Designing a minibinder for a CopY family regulator

The target is a CopY family transcriptional regulator from Actinomycetes, or possibly one domain of that protein. The binding site is mostly helical and combines an early stretch of the chain with helices nearer its end.

Target sequence: MAGRGPHGRTERRSSGELESEVLATLWSTERPLTPAEIQLEIGGDLAYNTVHTILKRLYDKGLVLREVDGRRGAYRPAKNAAELTAQAMHEALDRGPDPIAALRQFVTGLSPEEERALRELLTRGPA

Starting binder, 72 residues: MTPEDRRELEEILRMLEAIQGRRREEYEEEMRRLEAAGASKLARRRAQYYYEQFDARIQAAIEYARKLLRQS

A model of the two together, with the target as the first chain:
């Protein structure tokens, strides 16, 4: 489970990484999946109760939907997931009093190569 | 906003746009590699999902930066 794969693990798993993996699994299939099916598709040593907890969080965020008249206990991704992601980004940018600092913080989360390139463009080397 | 803030924001915007373009190129190459390797439909759709989530976030940041520049 570590790092989104069955192997390359450290013992650290972030909740956000697992949420992303569950969503990616649901988006990549063409049918709703039960928590057990999601667990099987992700693989590794992912605990069953962990999948339930993640699905509850995603459901509360509106990122997944439950089947109500088909397979009970199955989930599908919300059709507007990219729109919800964009909205969450806008809300994050609005939270602080300094939007330029908020955008700078966003780019800090990019890959190390992108972060280095951005730092070089935004700052001159020390004298 | 100060002139210094405006310049920094313009530089951030240019970087976001460049990063967005590079990521799109990397994604297109990844999809070609997956297709050439005979990757499953599941693997291709997973890669597409991760790209679309990244692109949605960076596009939102770009639009926000553009809005800030228009307000000043």
């Amino acid at each position: 489970m570590a790092g989104r794969g069955p192997h390359g693990r450290t013992e650290r798993r972030s909740s956000g990484e697992l949420e992303s993996e569950v969503l990616a699994t649901l988006w990549s299939t063409e049918r709703p999946l039960t928590p057990a099916e999601i667990q099987l598709e992700i693989g590794g040593d992912l605990a069953y109760n962990t999948v339930h907890t993640i699905l509850k969080r995603l459901y509360d965020k509106g990122l997944v939907l439950r089947e109500v008249d088909g397979r009970r206990g199955a989930y599908r991704p919300a059709k507007n997931a990219a729109e919800l992601t964009a909205q969450a980004m806008h809300e994050a940018l609005d939270r602080g009093p300094d939007p330029i600092a908020a955008l700078r913080q966003f780019v800090t989360g990019l890959s190390p190569e992108e972060e280095r390139a951005l730092r070089e463009l935004l700052t001159r080397g020390p004298a | 906003m100060t002139p210094e803030d405006r310049r920094e924001l313009e530089e951030i915007l240019r970087m976001l746009e460049a990063i967005q373009g590079r990521r799109r190129e990397e994604y297109e190459e990844e999809m070609r590699r997956l297709e050439a390797a005979g990757a499953s439909k599941l693997a291709r759709r997973r890669a597409q999902y991760y790209y679309e989530q990244f692109d949605a976030r960076i596009q939102a940041a770009i639009e926000y930066a553009r809005k800030l520049l228009r307000q000043s």

The binder's first helix lies along the target from Ile100 to Leu122. Its second runs from target Ala24 and Trp27, past Ala82, Thr85 and Phe106, to Asp94. All structures and binding effects here are computed, so experiments might show something different. Each step mutates the best design so far, called the parent.

In step 1, the Leu42→Arg/Tyr49→Phe mutations are predicted to boost affinity. Both lie in the binder's second helix. Arg42 still touches target Ser28 and trades contact with Thr29 for a salt bridge to Glu41. Phe49 covers target Leu23, Ala24 and Trp27 as tyrosine did, and this nonpolar patch may prefer a ring without a hydroxyl. Binder Ile12 also gains contact with target Leu103. Either mutation could be responsible, and both carry forward.

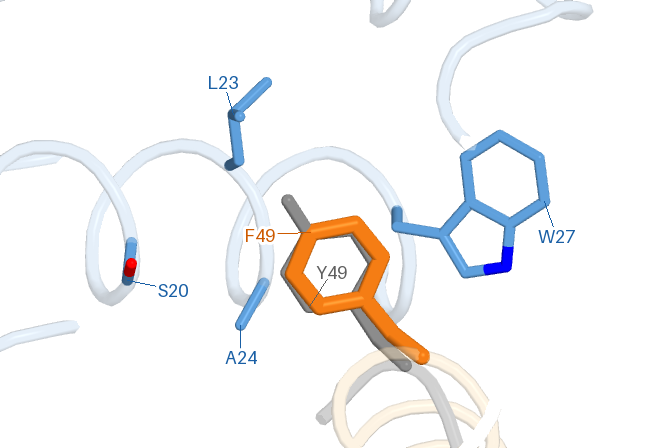
Tyr49→Phe, with the old side chain gray, the new one orange, and target Ser20, Leu23, Ala24 and Trp27 blue. Throughout, dashed lines are the polar contacts of just the one model drawn; a bond that most other predictions lack is treated as absent in the text.

Relative to the parent, Glu8→Asp/Gln53→Met/Ala56→Asp in step 2 greatly weakens the modelled association. No reliable bound structure emerges, so only the old contacts offer clues. Binder Glu8 pairs with target Arg104, Gln53 hydrogen-bonds to target Thr85, and Ala56 sits against target Ala82. Aspartate may be too short at position 8, or too bulky and charged at 56. The parent stays.

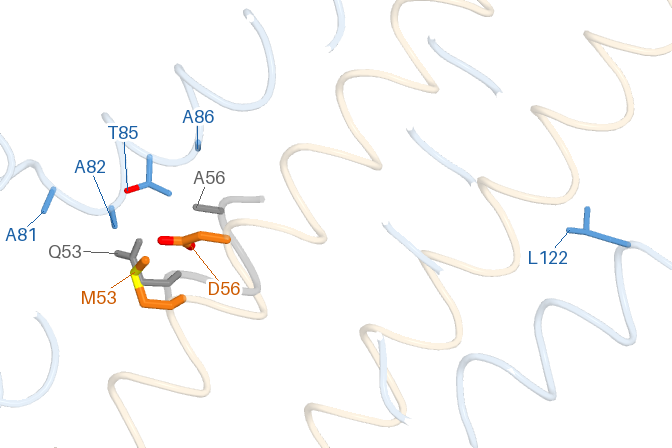
Gln53→Met/Ala56→Asp near target Ala81, Ala82, Thr85 and Ala86.

In step 3, Glu52→Met/Gln53→Met/Arg66→Glu is expected to improve binding. Binder Glu52 only grazed target Ala82, whereas Met52 rests on both Trp27 and Ala82. Met53 exchanges a hydrogen bond to target Thr85 for packing against Ala81, Ala82 and Thr85. Flexible, nonpolar side chains plausibly suit this surface. Position 66 has no lasting target contact either way, while binder Arg45 gains a salt bridge to target Glu30. All three mutations join the parent.

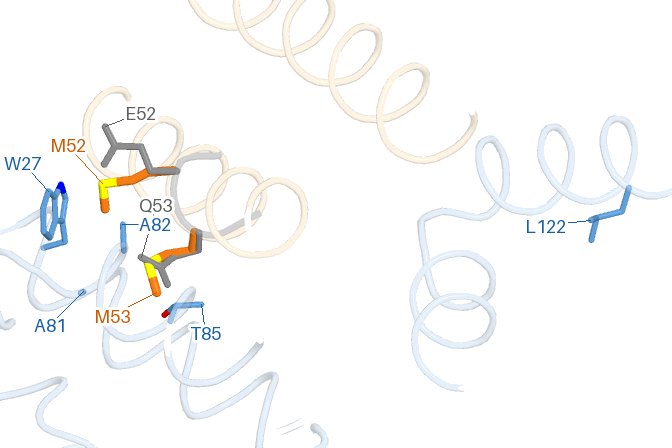
Glu52→Met/Gln53→Met beside target Trp27, Ala81, Ala82 and Thr85.

The step 4 variant, Asp5→Tyr/Arg42→Met/Ala56→Leu, shows a large predicted loss of affinity. It cannot be placed on the target with confidence. Methionine cannot keep Arg42's salt bridge to target Glu41, tyrosine adds bulk beside target Ile100, and leucine may crowd target Ala82. As in step 2, enlarging binder Ala56 is a suspect, though an unproven one. The variant is dropped.

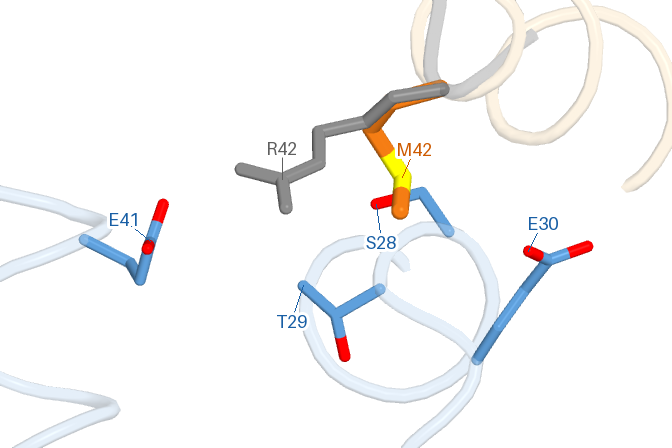
Arg42→Met laid onto the parent's pose, near target Ser28, Thr29, Glu30 and Glu41.

With Arg7→Ala/Arg33→Gln in step 5, the binder is predicted to hold the target much as before. Neither of these first-helix positions makes a steady target contact before or after mutation, which probably explains why losing their charges matters little. The parent is retained.

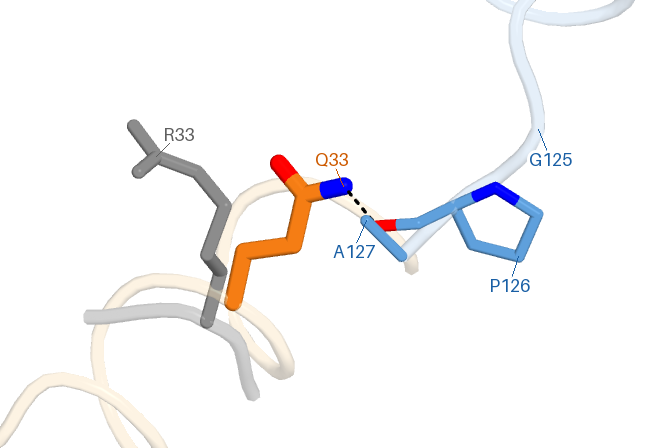
Arg33→Gln, shown with target Gly125, Pro126 and Ala127.

In step 6, the Leu16→Asp/Arg23→Ala/Phe49→Met mutations severely compromise predicted affinity. The variant has no dependable pose and is discarded. Binder Leu16 lies on target Phe106 and Val107, where burying a charge should be costly. Phe49 also gives up its ring beside target Trp27, while Arg23 only brushed target Glu114 and seems a less likely cause.

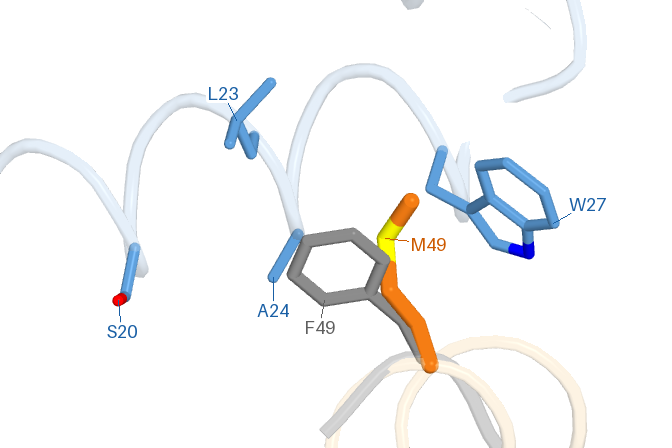
Phe49→Met laid onto the parent's pose, beside target Leu23, Ala24 and Trp27.

Compared with the parent, Ile19→Val/Tyr50→Phe in step 7 leaves the computed association about the same. Binder Val19 still meets target Leu110, and Phe50 still meets target Ala24. Each side chain is trimmed a little but apparently keeps the packing that matters. Neither mutation is adopted.

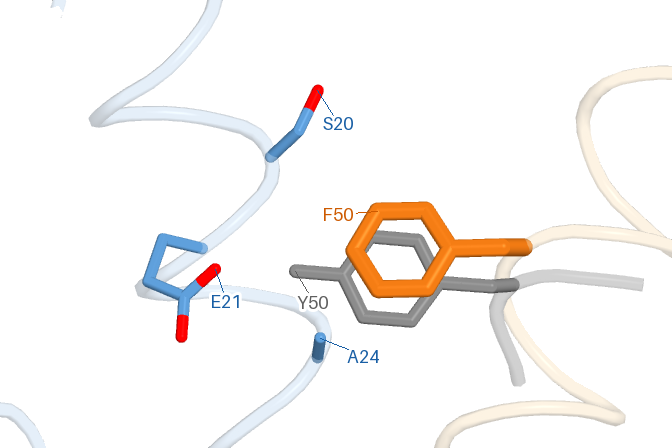
Tyr50→Phe near target Ser20, Glu21 and Ala24.

In step 8, Gln48→Glu/Phe54→Leu/Ala61→Ser is expected to strengthen binding. Binder Gln48 hardly reached target Trp27, but Glu48 hydrogen-bonds to it, and a carboxylate is a good partner for an indole NH. Leu54 and Ser61 preserve the contacts with target Leu110 and Phe106, respectively. On the binder's first helix, Arg22 gains a salt bridge to target Glu114, and Arg23 a hydrogen bond to the backbone of target Leu110. No one mutation can claim the gain, and all three carry forward.

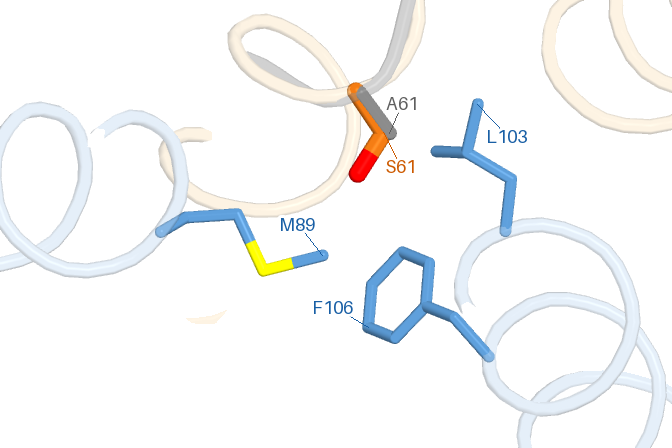
Ala61→Ser among target Met89, Leu103 and Phe106.

For Glu8→Phe/Glu48→Leu/Phe49→Tyr in step 9, the prediction is a steep fall in affinity. No convincing complex forms in the model. Nonpolar replacements cannot supply the salt bridge from binder Glu8 to target Arg104 or the hydrogen bond from Glu48 to target Trp27, and position 49 regains its hydroxyl. Any of these could contribute, and the parent stands.

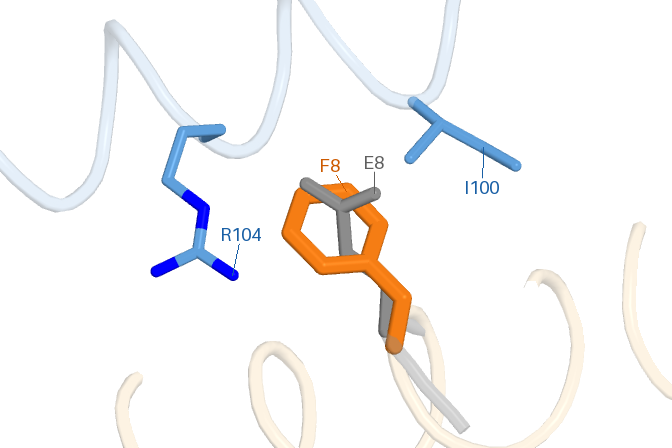
Glu8→Phe laid onto the parent's pose, near target Ile100 and Arg104.

With Phe49→Met/Met53→Asn in step 10, the binder is expected to bind far less avidly. Met49 still touches target Leu23, Ala24 and Trp27, but lacks a flat aromatic face. Asn53 hydrogen-bonds to target Thr85 and abandons Ala81 and Ala82. Binder Lys41 also loses its salt bridge to target Glu30, and Arg45 and Glu48 their hydrogen bonds to target Trp27, suggesting that this part of the helix is less well seated. Neither mutation is kept.

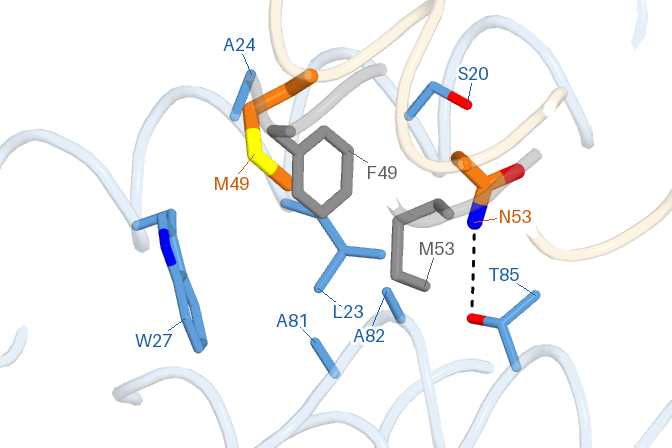
Phe49→Met/Met53→Asn with target Leu23, Ala24, Trp27, Ala81, Ala82 and Thr85.

In step 11, the Asp5→Glu/Phe49→Tyr/Tyr64→Leu mutations sharply reduce modelled affinity. Binder positions 5 and 49 keep their partners. Tyr64 lay against target His90, Leu93, Asp94 and Pro99 and hydrogen-bonded to Asp94; leucine reaches Leu103 but loses Pro99 and that bond. Binder Leu54 also leaves target Leu110, though other packing appears elsewhere. The loss of Tyr64 and the hydroxyl at 49 are both plausible costs. The parent remains.

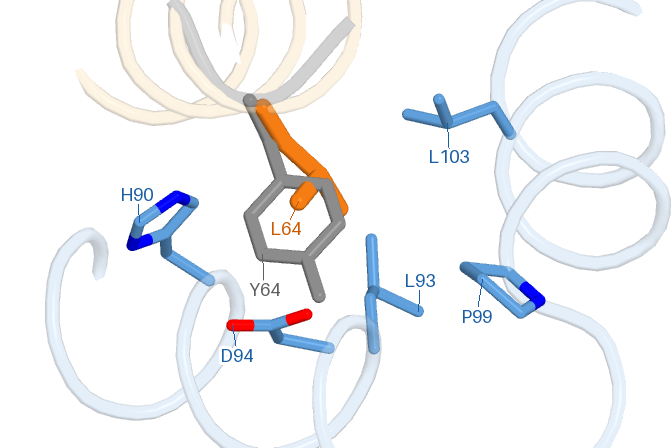
Tyr64→Leu among target His90, Leu93, Asp94, Pro99 and Leu103.

Relative to the parent, Arg45→Asn/Phe49→Gln/Met53→Glu in step 12 gives a much weaker predicted association. Binder Arg45 reached the backbone of target Trp27 and the charge of Glu30, whereas the short Asn45 touches only Ser28. Gln49 retains only target Trp27, and Glu53 scarcely meets target Ala81 and Thr85. Salt bridges from binder Lys41 and Arg46 disappear too. These polar replacements seem poorly matched to a largely nonpolar surface, and they are dropped.

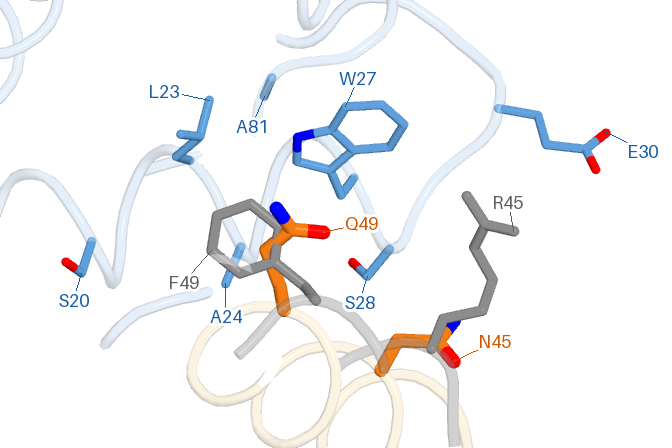
Arg45→Asn/Phe49→Gln near target Leu23, Ala24, Trp27, Ser28 and Glu30.

In step 13, Arg45→Ile/Phe49→Tyr/Tyr64→Ile is expected to weaken binding greatly. Binder Ile45 keeps only target Ser28, and Ile64 only target His90 and Leu93, while Tyr49 covers the same patch as before. Isoleucine's side chain cannot hydrogen-bond, so the second helix loses polar anchors toward both ends, a likely part of the cost. The parent is unchanged.

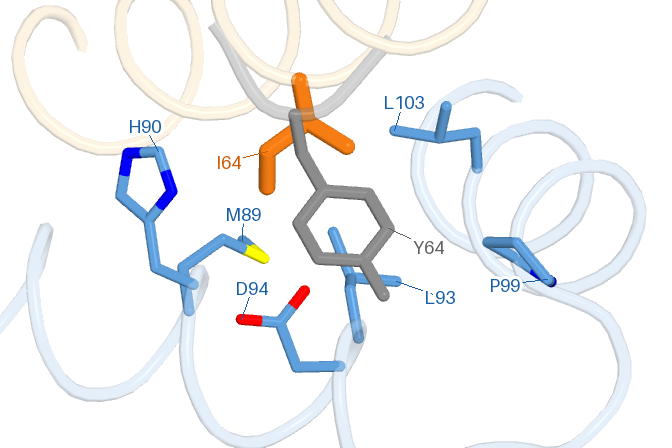
Tyr64→Ile beside target His90, Leu93, Asp94 and Pro99.

The step 14 variant, Met15→Phe/Arg57→Gly/Tyr64→Arg, suffers a large computed loss of affinity. Its placement is too uncertain to show new contacts. In the parent, Met15 touches target Val107 and Arg57 lies on target Phe106. Glycine removes the latter side chain and tends to destabilize helices, while arginine at 64 may be a poor substitute for a ring against target Leu93 and Pro99. Nothing carries forward.

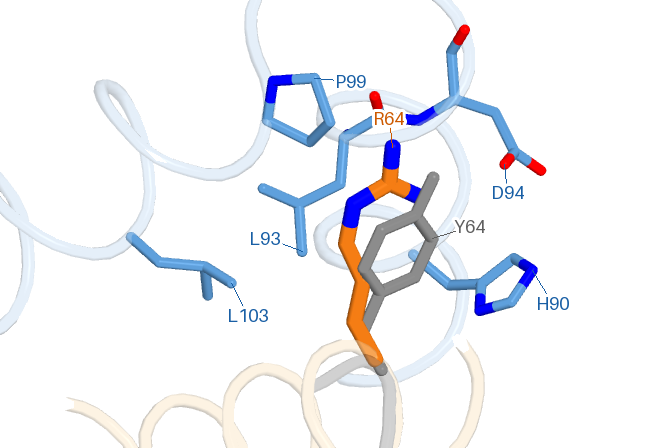
Tyr64→Arg laid onto the parent's pose, near target His90, Leu93, Asp94 and Pro99.

With Leu9→Ala/Arg57→Trp/Ile58→Tyr in step 15, the binder is predicted to bind much less tightly. Position 9 loses only glancing contacts. Trp57 adds target Met89 to its contact with Phe106, but Tyr58 merely grazes Phe106, where isoleucine met both it and Leu110. Binder Ile19, Arg22 and Arg23 lose their hold around target Leu110 and Glu114, so the large rings may disturb the fit of the neighboring helix. The parent stays.

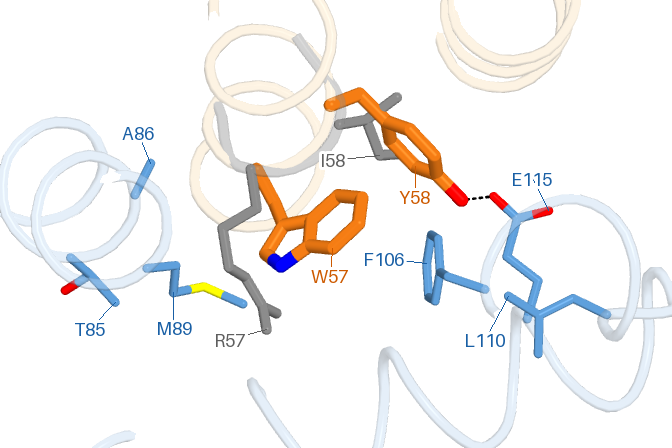
Arg57→Trp/Ile58→Tyr with target Thr85, Met89, Phe106 and Leu110.

In step 16, the Arg45→His/Phe49→Ile mutations heavily compromise predicted affinity. Binder His45 touches target Ser28 but no longer bonds to Trp27 or Glu30. Ile49 meets target Trp27 and Ser28 and leaves Leu23 and Ala24. Polar links from binder Lys41 and Glu48 vanish as well. Reach and shape appear to matter here, beyond hydrophobicity alone. The variant is set aside.

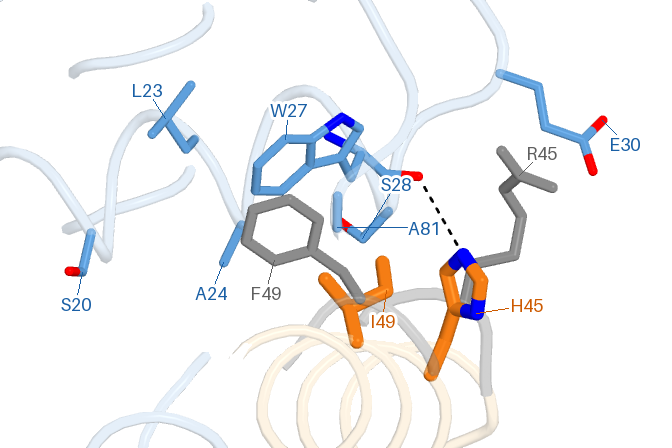
Arg45→His/Phe49→Ile beside target Leu23, Ala24, Trp27, Ser28 and Glu30.

Against the parent, Glu8→Asp/Leu9→Phe/Met53→Gln in step 17 greatly weakens the modelled association. Binder Asp8 loses target Ile100 and Arg104, although Phe9 now lies against target Ile100 and Leu103. Gln53 hydrogen-bonds to target Ser20 and keeps Ala82, but releases Ala81 and Thr85. The binder shifts, and its Asp5, Ile12 and Met15 lose contacts. The new interactions apparently fail to compensate, and the parent is kept.

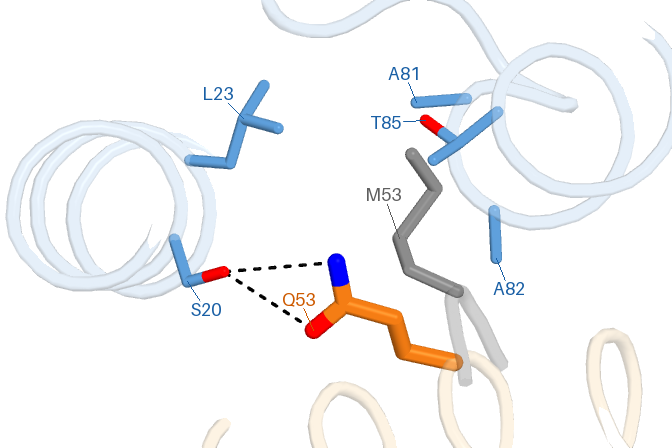
Met53→Gln near target Ser20, Ala81, Ala82 and Thr85.

In step 18, Phe49→Leu/Met53→Leu is expected to impair binding severely. There is no trustworthy pose, so contacts cannot explain the result. Both binder positions remain nonpolar, which suggests that leucine lacks the shape needed at target Trp27, the reach needed at target Ala81 and Ala82, or both. These mutations are not kept.

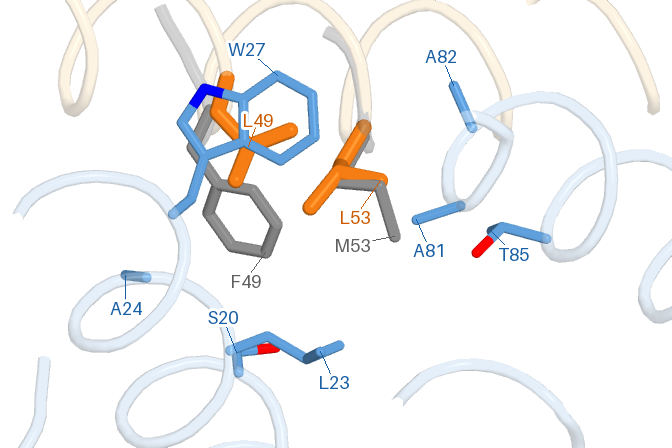
Phe49→Leu/Met53→Leu laid onto the parent's pose, with target Leu23, Ala24, Trp27, Ala81, Ala82 and Thr85.

The best design is therefore the one from step 8, carrying Leu42→Arg/Gln48→Glu/Tyr49→Phe/Glu52→Met/Gln53→Met/Phe54→Leu/Ala61→Ser/Arg66→Glu. It is predicted to bind far better than the starting binder, and its interface is modelled with confidence.

Final binder: MTPEDRRELEEILRMLEAIQGRRREEYEEEMRRLEAAGASKRARRRAEFYYMMLDARIQASIEYAEKLLRQS

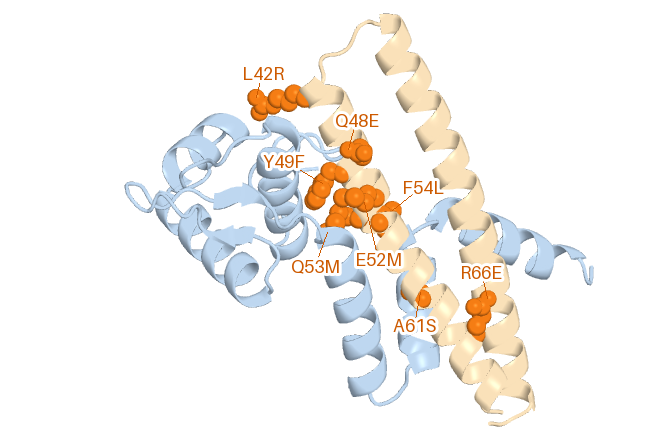
The final complex, with the target pale blue, the binder pale orange, and side chains that differ from the start as orange spheres.

The predictions favor a binder whose second helix presents a closely fitted nonpolar center: phenylalanine at 49 against target Leu23, Ala24 and Trp27, and methionines at 52 and 53 around target Ala82. Beside it they favor long polar side chains, with Arg42 reaching target Glu41, Arg45 reaching target Trp27 and Glu30, and Glu48 bonding to target Trp27. Farther along, binder Tyr64 supplies both a ring and a hydrogen bond to target Asp94. Binder Leu16, Arg57 and Ile58 cover target Phe106, and Glu8 ties the first helix to target Arg104.

Because the mutations come in groups, these preferences remain inferences. The predictions argue against replacing binder Phe49, Met53 or Tyr64, even with leucine, and against shortening Glu8 or Arg45, putting a charge at 16, or adding bulk at 56 to 58. They tolerate modest trimming at 19 and 50, and substitutions away from the interface at 7 and 33.